Student: What surface does this minibinder cover on its target, an RES domain-containing protein from Actinomycetes?

The target sequence is: MPAELALLTAPSPLWRVERIDPALRFSQLNPVDVMNERAGNWFDIPGAGVLYGATTPEGGFAETLAGFRPKASMIGAFSQIETDRVGPGEVPASWLTTRRLREFEVTGSLPFVDLEATATHTYLTREAASVLRHQELENLDVADVRGPSRLLTRGIASWLYSRTDEHGQPLCAGIRYVSRLGDFECWAIFDGTPVELRATHDLQITDRALRAVLDLFGMAIC

The starting binder, 84 residues long, is: MKEYEFRIVLEDNKWVLRDKDGDEVSDDRFLKKLAESVSEDKGKDKEELKEALKKAYKYLKEFFDDYEVKLNLDDLIIEIKRKR

Predicted complex (target, then binder):
């Protein structure tokens, strides 16, 4: 039998670090940015919203703190320049006061697509060939789905979001993937999928998950 | 009518997905959300609306084999027909 999509249920809870209001916001990609590689998150869909969560608080922190990581281009420049501003790997203390850690659950019954699975890659190569051709790919593997092309991941997300089963129901609730930042399991949740906020946690400088990520990326709160 | 199944059209300052009978369509959630995202309720710049519509058209035309699409910028309409 031909490979089918690898489908699974989202784990509970999922974790997300986000600004205080609104909670669990599904982010949208503006249609004017649909061909812009630098716009939006990896699985954002033009028009529809996508909510991102991780299976650990560490994943939530990693995804939101990554922009503060020391960059090779800045490390050389920083060492040559007298500075009185935030340096490489320094996170402003205000970051903590403007964000919260959300604990939430997917409550709908639709399955998620495992984009890490070979069966999913084989299925998409067969059934979503146009998405691959637009990116000049003959087939799909882990290097592609974790690669630098937002047009590929956006195309996959858009294609999956648009699919219905034989009864006219949406095919899936979203996508399971692995973060490009490390071994963090992440879930992109499509617009219309019911979710429920379970808890909101203030961020503390002493949070173990926060400290673990800061150490991992060589960062400090200043 | 025979040339399209759906249209993204501007009505009362909102983009709406309509079928060939003029009924609002909700059974293609991707097309519905795409149409809605072209909209802005207040303070809309007509040139921004045209740019968003052109980008939506290009995305549908270039990324998917599923749709045959035709853009009418003068009337601000995308006509859509499913190939499957």
């Amino acid at each position: 039998m031909p490979a089918e999509l690898a489908l699974l249920t989202a784990p509970s809870p999922l974790w997300r670090v986000e600004r205080i209001d609104p909670a669990l916001r599904f982010s949208q990609l503006n249609p004017v940015d649909v061909m812009n590689e630098r716009a939006g998150n990896w699985f954002d869909i033009p028009g529809a919203g996508v909510l991102y969560g991780a299976t650990t608080p560490e994943g939530g922190f990693a995804e939101t703190l990554a922009g503060f990581r020391p960059k090779a281009s800045m490390i050389g420049a920083f060492s040559q320049i007298e500075t009185d501003r935030v340096g490489p790997g320094e996170v402003p203390a205000s970051w903590l006061t403007t964000r919260r850690l959300r604990e939430f659950e997917v409550t709908g019954s639709l399955p998620f697509v495992d984009l890490e699975a070979t069966a999913t890659h084989t299925y998409l190569t067969r059934e979503a060939a146009s998405v691959l051709r637009h990116q000049e790919l003959e087939n799909l593997d882990v290097a592609d789905v974790r690669g630098p092309s937002r047009l590929l991941t956006r195309g996959i997300a858009s294609w999956l979001y648009s699919r219905t089963d034989e009864h006219g129901q949406p095919l899936c609730a979203g996508i399971r993937y692995v973060s490009r930042l490390g071994d963090f399991e992440c879930w992109a949740i499509f617009d219309g999928t019911p979710v429920e906020l379970r808890a909101t946690h203030d961020l503390q400088i002493t949070d173990r998950a926060l400290r673990a990520v800061l150490d991992l990326f060589g960062m400090a709160i200043c | 009518m025979k040339e399209y199944e759906f249209r993204i059209v501007l009505e009362d300052n909102k983009w709406v997905l309509r079928d060939k009978d003029g009924d609002e369509v909700s059974d293609d959630r991707f097309l519905k959300k795409l149409a809605e995202s072209v909209s802005e309720d207040k303070g809309k710049d007509k040139e921004e609306l045209k740019e968003a519509l052109k980008k939506a058209y290009k995305y549908l035309k270039e990324f998917f084999d599923d749709y045959e699409v035709k853009l009418n910028l003068d009337d601000l309409i995308i006509e859509i027909k499913r190939k499957r």

Tutor: It covers a patch of helices and neighboring loops. The target's helices present Ser130, Arg133, His134 and a face running from Leu151 to Ser162, while its loops supply Pro31, Met35, Pro46 and Gly47, among others. The binder meets them with two helices and a loop. Every structure and binding outcome here is a prediction from a modeled interface, not a measurement.

Student: What does Ser37→Gly do?

Tutor: Ser37, in the binder's first helix, rests against the target's Pro31 and Gly47. The variant is predicted to bind better and becomes the current lead. Glycine only grazes those residues, and target Pro31 now meets binder Leu34 instead of Lys55. Removing the side chain may let the helix settle more comfortably against these loops.

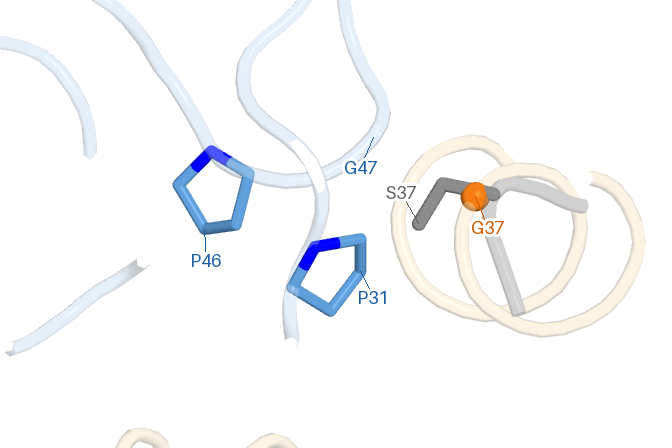
Ser37→Gly beside target Pro31, Pro46 and Gly47, with the old side chain in gray, the new residue in orange and the target in blue. Each close-up shows one of several predicted models, with close polar atoms joined by dashes; the text follows the consensus of the predictions, so the two can differ.

Student: How about Arg29→Lys?

Tutor: Arg29, also in the first helix, hydrogen-bonds to the backbone of target Tyr161 and Cys172 and lies against Tyr161 and Pro170. Predicted affinity falls sharply. Lysine keeps only the packing with Tyr161. The charge is unchanged, so what matters is probably arginine's reach and its guanidinium group, which can donate several hydrogen bonds at once.

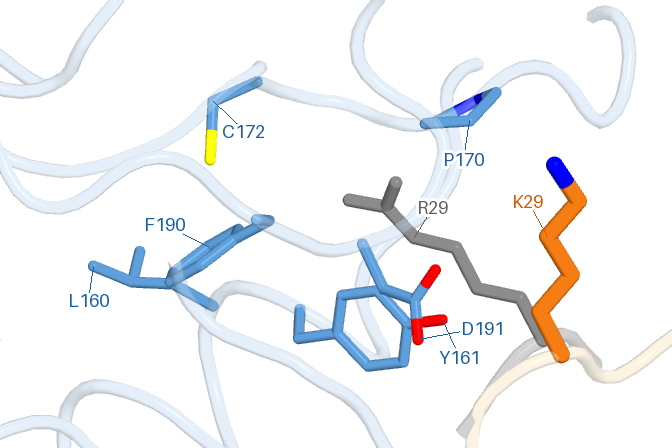
Arg29→Lys near target Tyr161, Pro170 and Cys172.

Student: What happens with Leu34→Ala/Lys55→Glu?

Tutor: Leu34 in the first helix touches target Pro31 and Pro46, and Lys55 in the second touches target Val32. This variant comes out far behind in the prediction, with no reliable placement on the target. Lost hydrophobic packing could be responsible, as could the charge reversal; the two can't be separated.

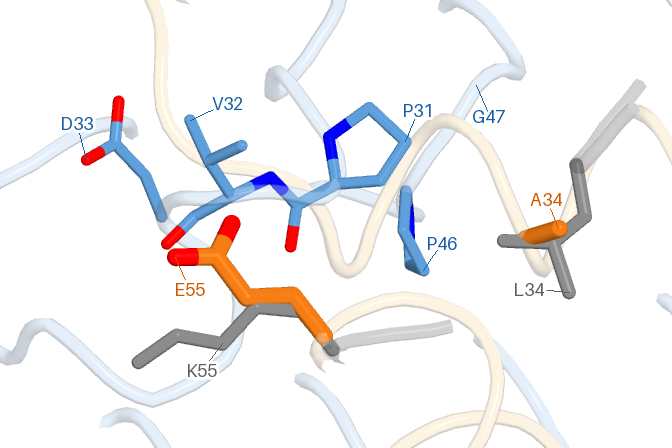
Leu34→Ala/Lys55→Glu laid onto the earlier design's pose, near target Pro31, Val32 and Pro46.

Student: And Asp65→Trp?

Tutor: Asp65 sits in the loop after the binder's second helix. It lies against target Ser130, shares a backbone hydrogen bond with it, and forms a salt bridge with target Arg133. The variant is predicted to bind much worse, and its bound position is uncertain. A bulky, neutral ring can't supply that salt bridge and likely fits this polar spot poorly.

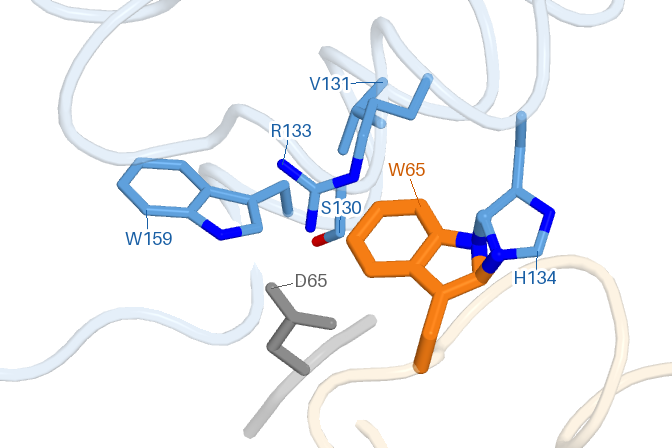
Asp65→Trp with target Ser130, Arg133 and His134.

Student: What about Gly37→Trp/Phe64→Leu?

Tutor: Gly37 skims target Pro31 and Gly47, and Phe64, in the binder's loop, rests on target Ser158 and Trp159. Predicted affinity falls steeply, and no dependable arrangement of the complex emerges. Tryptophan may crowd the target's loops, or leucine may replace the aromatic packing poorly, or both.

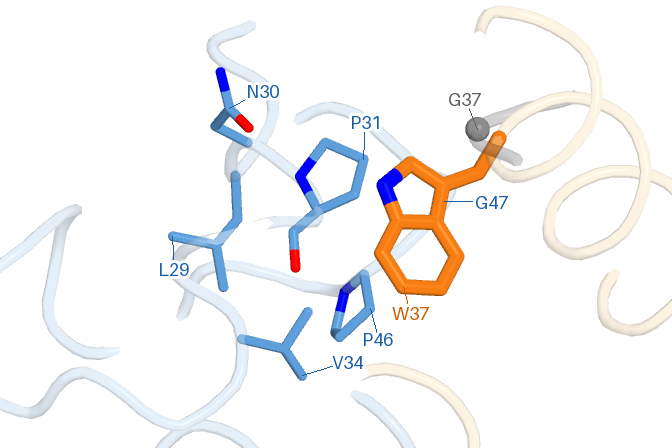
Gly37→Trp near target Pro31, Pro46 and Gly47.

Student: How does Val38→Leu/Glu62→Met fare?

Tutor: Val38 in the first helix contacts target Pro31, while Glu62 in the second just brushes target Met35, Ser130 and His134. Predicted affinity rises substantially, and both mutations join Gly37 in the current lead. Leu38 still meets Pro31, and Met62 lies against Met35 and His134, with a backbone hydrogen bond to the histidine. Binder Tyr59 gains packing with target Arg154, while binder Phe63 loses it with Met35. A flexible, nonpolar methionine may suit this patch better than a carboxylate, but neither mutation can be credited alone.

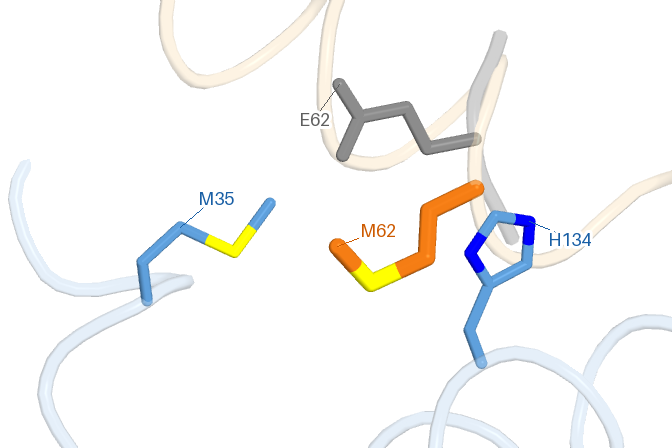
Glu62→Met with target Met35 and His134.

Student: What does Gly37→Arg do?

Tutor: Gly37 still makes only light contact with target Pro31 and Gly47. The variant comes out behind the current lead in the prediction. Arginine lies against both and reaches target Asn30 too, so added contacts don't guarantee a gain. A side chain here may keep the helix from seating closely.

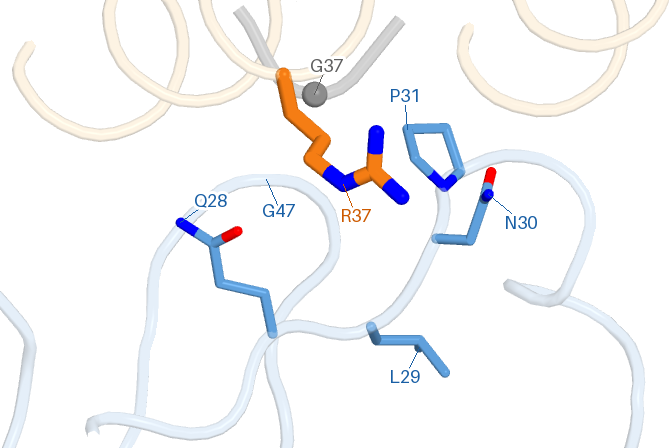
Gly37→Arg beside target Asn30, Pro31 and Gly47.

Student: And Arg29→Glu?

Tutor: Arg29 has its hydrogen bonds to the backbone of target Tyr161 and Cys172, and its packing with Tyr161 and Pro170. This variant is predicted to bind far worse and can't be placed with confidence. Glutamate can't donate those bonds, and its negative charge may be unwelcome near target Asp191.

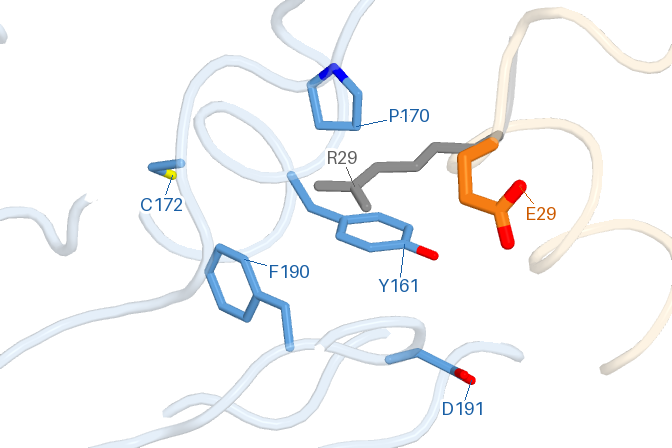
Arg29→Glu laid onto the earlier design's pose, near target Tyr161, Cys172 and Asp191.

Student: What happens with Asp65→Gln?

Tutor: Asp65 pairs with target Arg133 and holds target Ser130 through packing and a backbone hydrogen bond. Predicted affinity falls. Glutamine still touches Ser130 and hydrogen-bonds to Arg133, but the salt bridge and backbone bond are gone. A neutral amide seems an incomplete substitute for the negative charge.

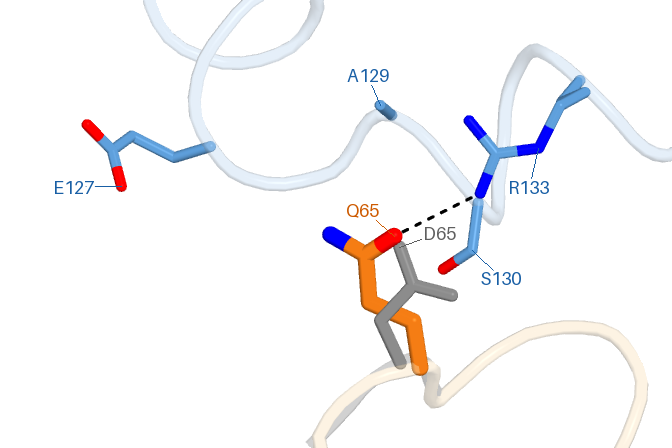
Asp65→Gln with target Ser130 and Arg133.

Student: How does Arg29→Lys fare now that Leu38 and Met62 are present?

Tutor: Arg29 engages target Tyr161, Pro170 and Cys172 as before. Again the variant comes out far behind in the prediction. Lysine retains just the Tyr161 packing, and binder Phe30 loses touch with target Pro46. The repeat supports the idea that positive charge alone isn't enough here.

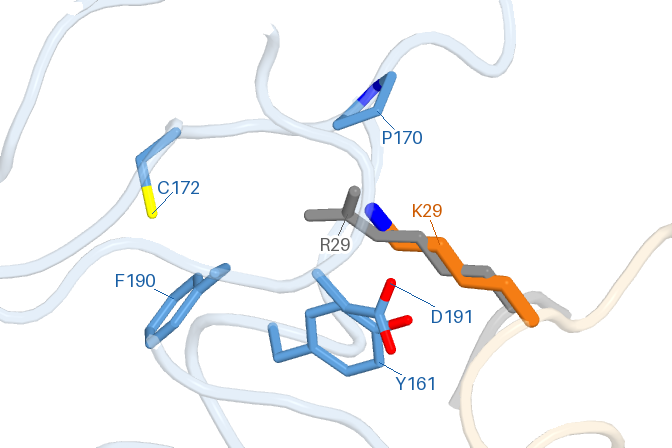
Arg29→Lys beside target Tyr161, Pro170 and Cys172.

Student: What about Asp66→Asn?

Tutor: Asp66, in the binder's loop, forms a salt bridge with target Arg163. The variant is predicted to bind worse. Asparagine scarcely contacts that arginine, and binder Tyr59 loses its packing with target Arg154. Since the two side chains are nearly the same size, the missing charge is the likely cause.

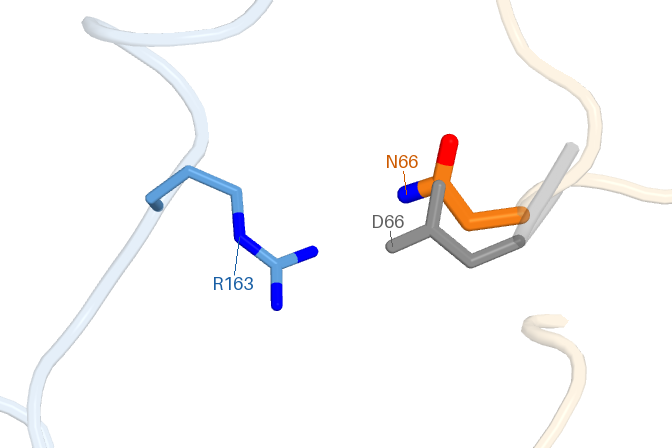
Asp66→Asn with target Arg163.

Student: And Asp65→Pro?

Tutor: Asp65 has its backbone bond and packing with target Ser130, and its salt bridge to target Arg133. In the prediction, this variant comes out behind. Proline keeps only the Ser130 packing, and binder Tyr59 no longer rests against target Arg154. Like tryptophan and glutamine, proline offers Arg133 no opposite charge, and it may also constrain the loop.

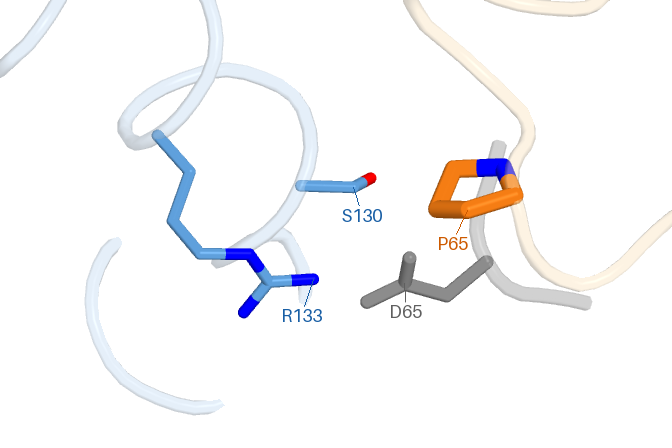
Asp65→Pro near target Ser130 and Arg133.

Student: What does Gly37→Val do?

Tutor: Gly37 lies just within reach of target Pro31 and Gly47. Predicted affinity falls a long way. Valine presses against both; binder Lys33 gains contact with Gly47, and binder Phe30 loses target Pro46. Valine costs more than the larger arginine, so size alone isn't the explanation. Perhaps arginine can bend away, while valine branches right next to the backbone, where room seems scarce.

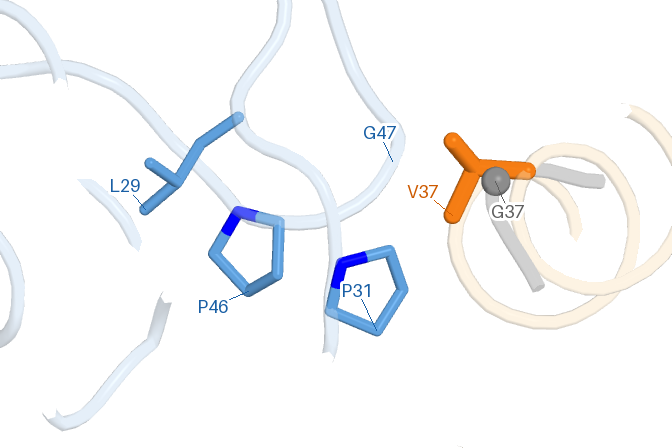
Gly37→Val beside target Pro31, Pro46 and Gly47.

Student: How about Leu38→Pro?

Tutor: Leu38, in the first helix, leans on target Pro31. The variant is predicted to bind much worse. Proline keeps that contact, but binder Phe30, Tyr59 and Phe63 lose packing with target Pro46, Arg154 and Leu151 respectively, while Phe63 regains target Met35. Proline lacks the backbone hydrogen a helix uses for bonding, so it may distort the helix and shift the wider interface.

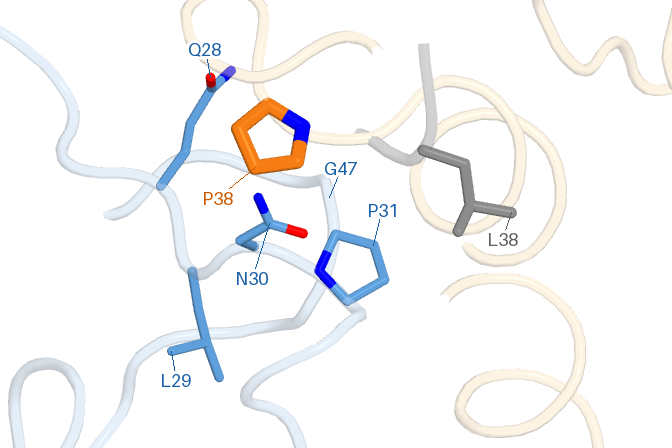
Leu38→Pro, with the old binder laid onto the new pose, near target Asn30, Pro31 and Gly47.

Student: What happens with Leu34→Met/Gly37→Ser?

Tutor: Leu34 spans target Pro31 and Pro46, while Gly37 grazes Pro31 and Gly47. The pair comes out well behind in the prediction. Methionine meets only Pro46, and serine rests against Pro31 and Gly47. Binder Phe30 and Tyr59 also lose packing with target Pro46 and Arg154 respectively. Serine probably contributes, given its earlier comparison with glycine, but methionine's share is unknown.

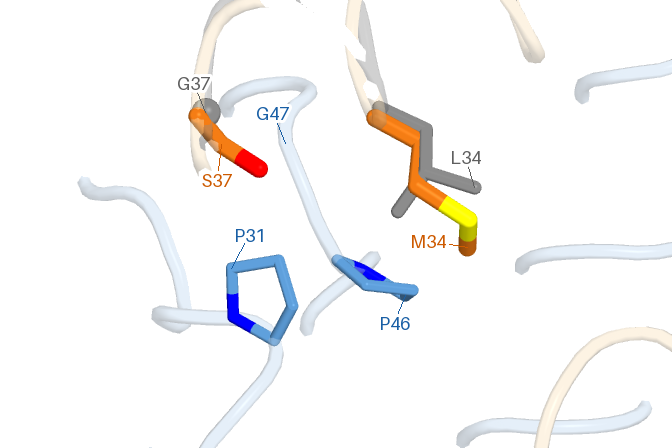
Leu34→Met/Gly37→Ser with target Pro31, Pro46 and Gly47.

Student: And Arg29→Leu/Gly37→Met?

Tutor: Arg29 bonds to the backbone of target Tyr161 and Cys172, and Gly37 brushes target Pro31 and Gly47. Predicted affinity falls heavily, leaving no trustworthy view of the new contacts. Leucine's side chain can't make those hydrogen bonds, and methionine adds bulk at position 37. Either or both could be responsible.

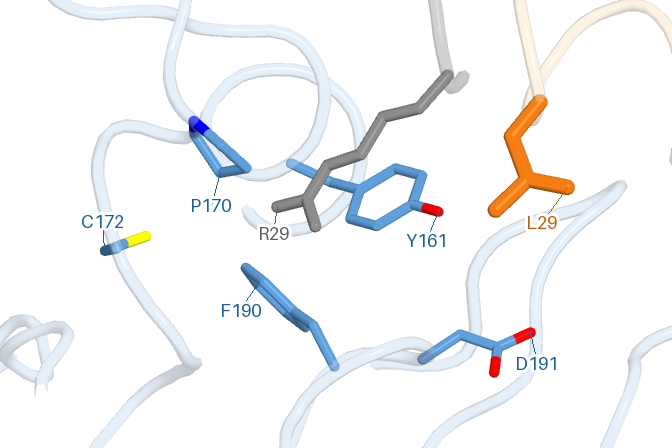
Arg29→Leu near target Tyr161, Pro170 and Cys172.

Student: What about Phe63→Val?

Tutor: Phe63, at the end of the second helix, lies against target Val131, Leu151 and Gly155, with a backbone hydrogen bond to target Ser130. The variant is predicted to bind better and becomes the current lead. Valine keeps Val131 and Gly155 and meets target Trp159 in place of Leu151. The backbone bond to Ser130 now comes from binder Met62, which lets go of target Met35. Binder Phe64 gains target Ser162, and binder Asp65 trades its own backbone's bond to Ser130 for a bond to that serine's backbone. The smaller side chain may let this whole stretch settle into a better fit.

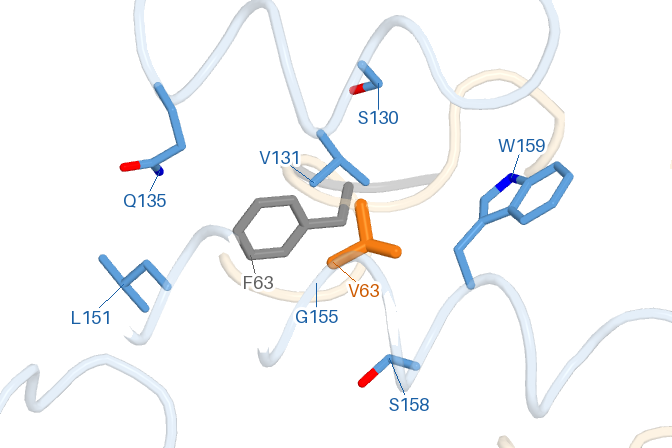
Phe63→Val among target Val131, Leu151, Gly155 and Trp159.

Student: Which design is best overall?

Tutor: The one carrying Ser37→Gly/Val38→Leu/Glu62→Met/Phe63→Val. It is predicted to bind far better than the starting design, and its interface is modeled with confidence.

Its sequence is: MKEYEFRIVLEDNKWVLRDKDGDEVSDDRFLKKLAEGLSEDKGKDKEELKEALKKAYKYLKMVFDDYEVKLNLDDLIIEIKRKR

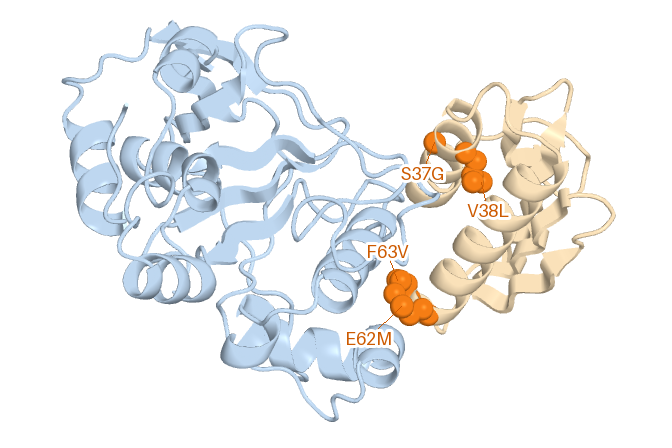
The whole final complex, with the target in pale blue, the binder in pale orange and the side chains that differ from the start as orange spheres.

Student: So what does this target want from a binder?

Tutor: The predictions favor a largely nonpolar center with specific charged partners around it. Binder Phe30 and Tyr59 cover the area around target Pro46 and Ser158, and binder Lys33 pairs with target Asp191, though no variant tests these three. Valine is preferred to phenylalanine at binder position 63. Binder Leu34, Leu38, Lys55, Met62 and Phe64 add packing, but each changes only alongside another mutation, so their individual worth is uncertain.

The clearest preferences are arginine at binder position 29, to bond with the target's backbone at Tyr161; glycine at 37, facing target Pro31 and Gly47; and aspartates at 65 and 66, opposite target Arg133 and Arg163. The predictions disfavor replacing that arginine even with lysine, neutralizing either aspartate, putting proline in the helix at 38, or adding a side chain at 37, even one that makes more contacts.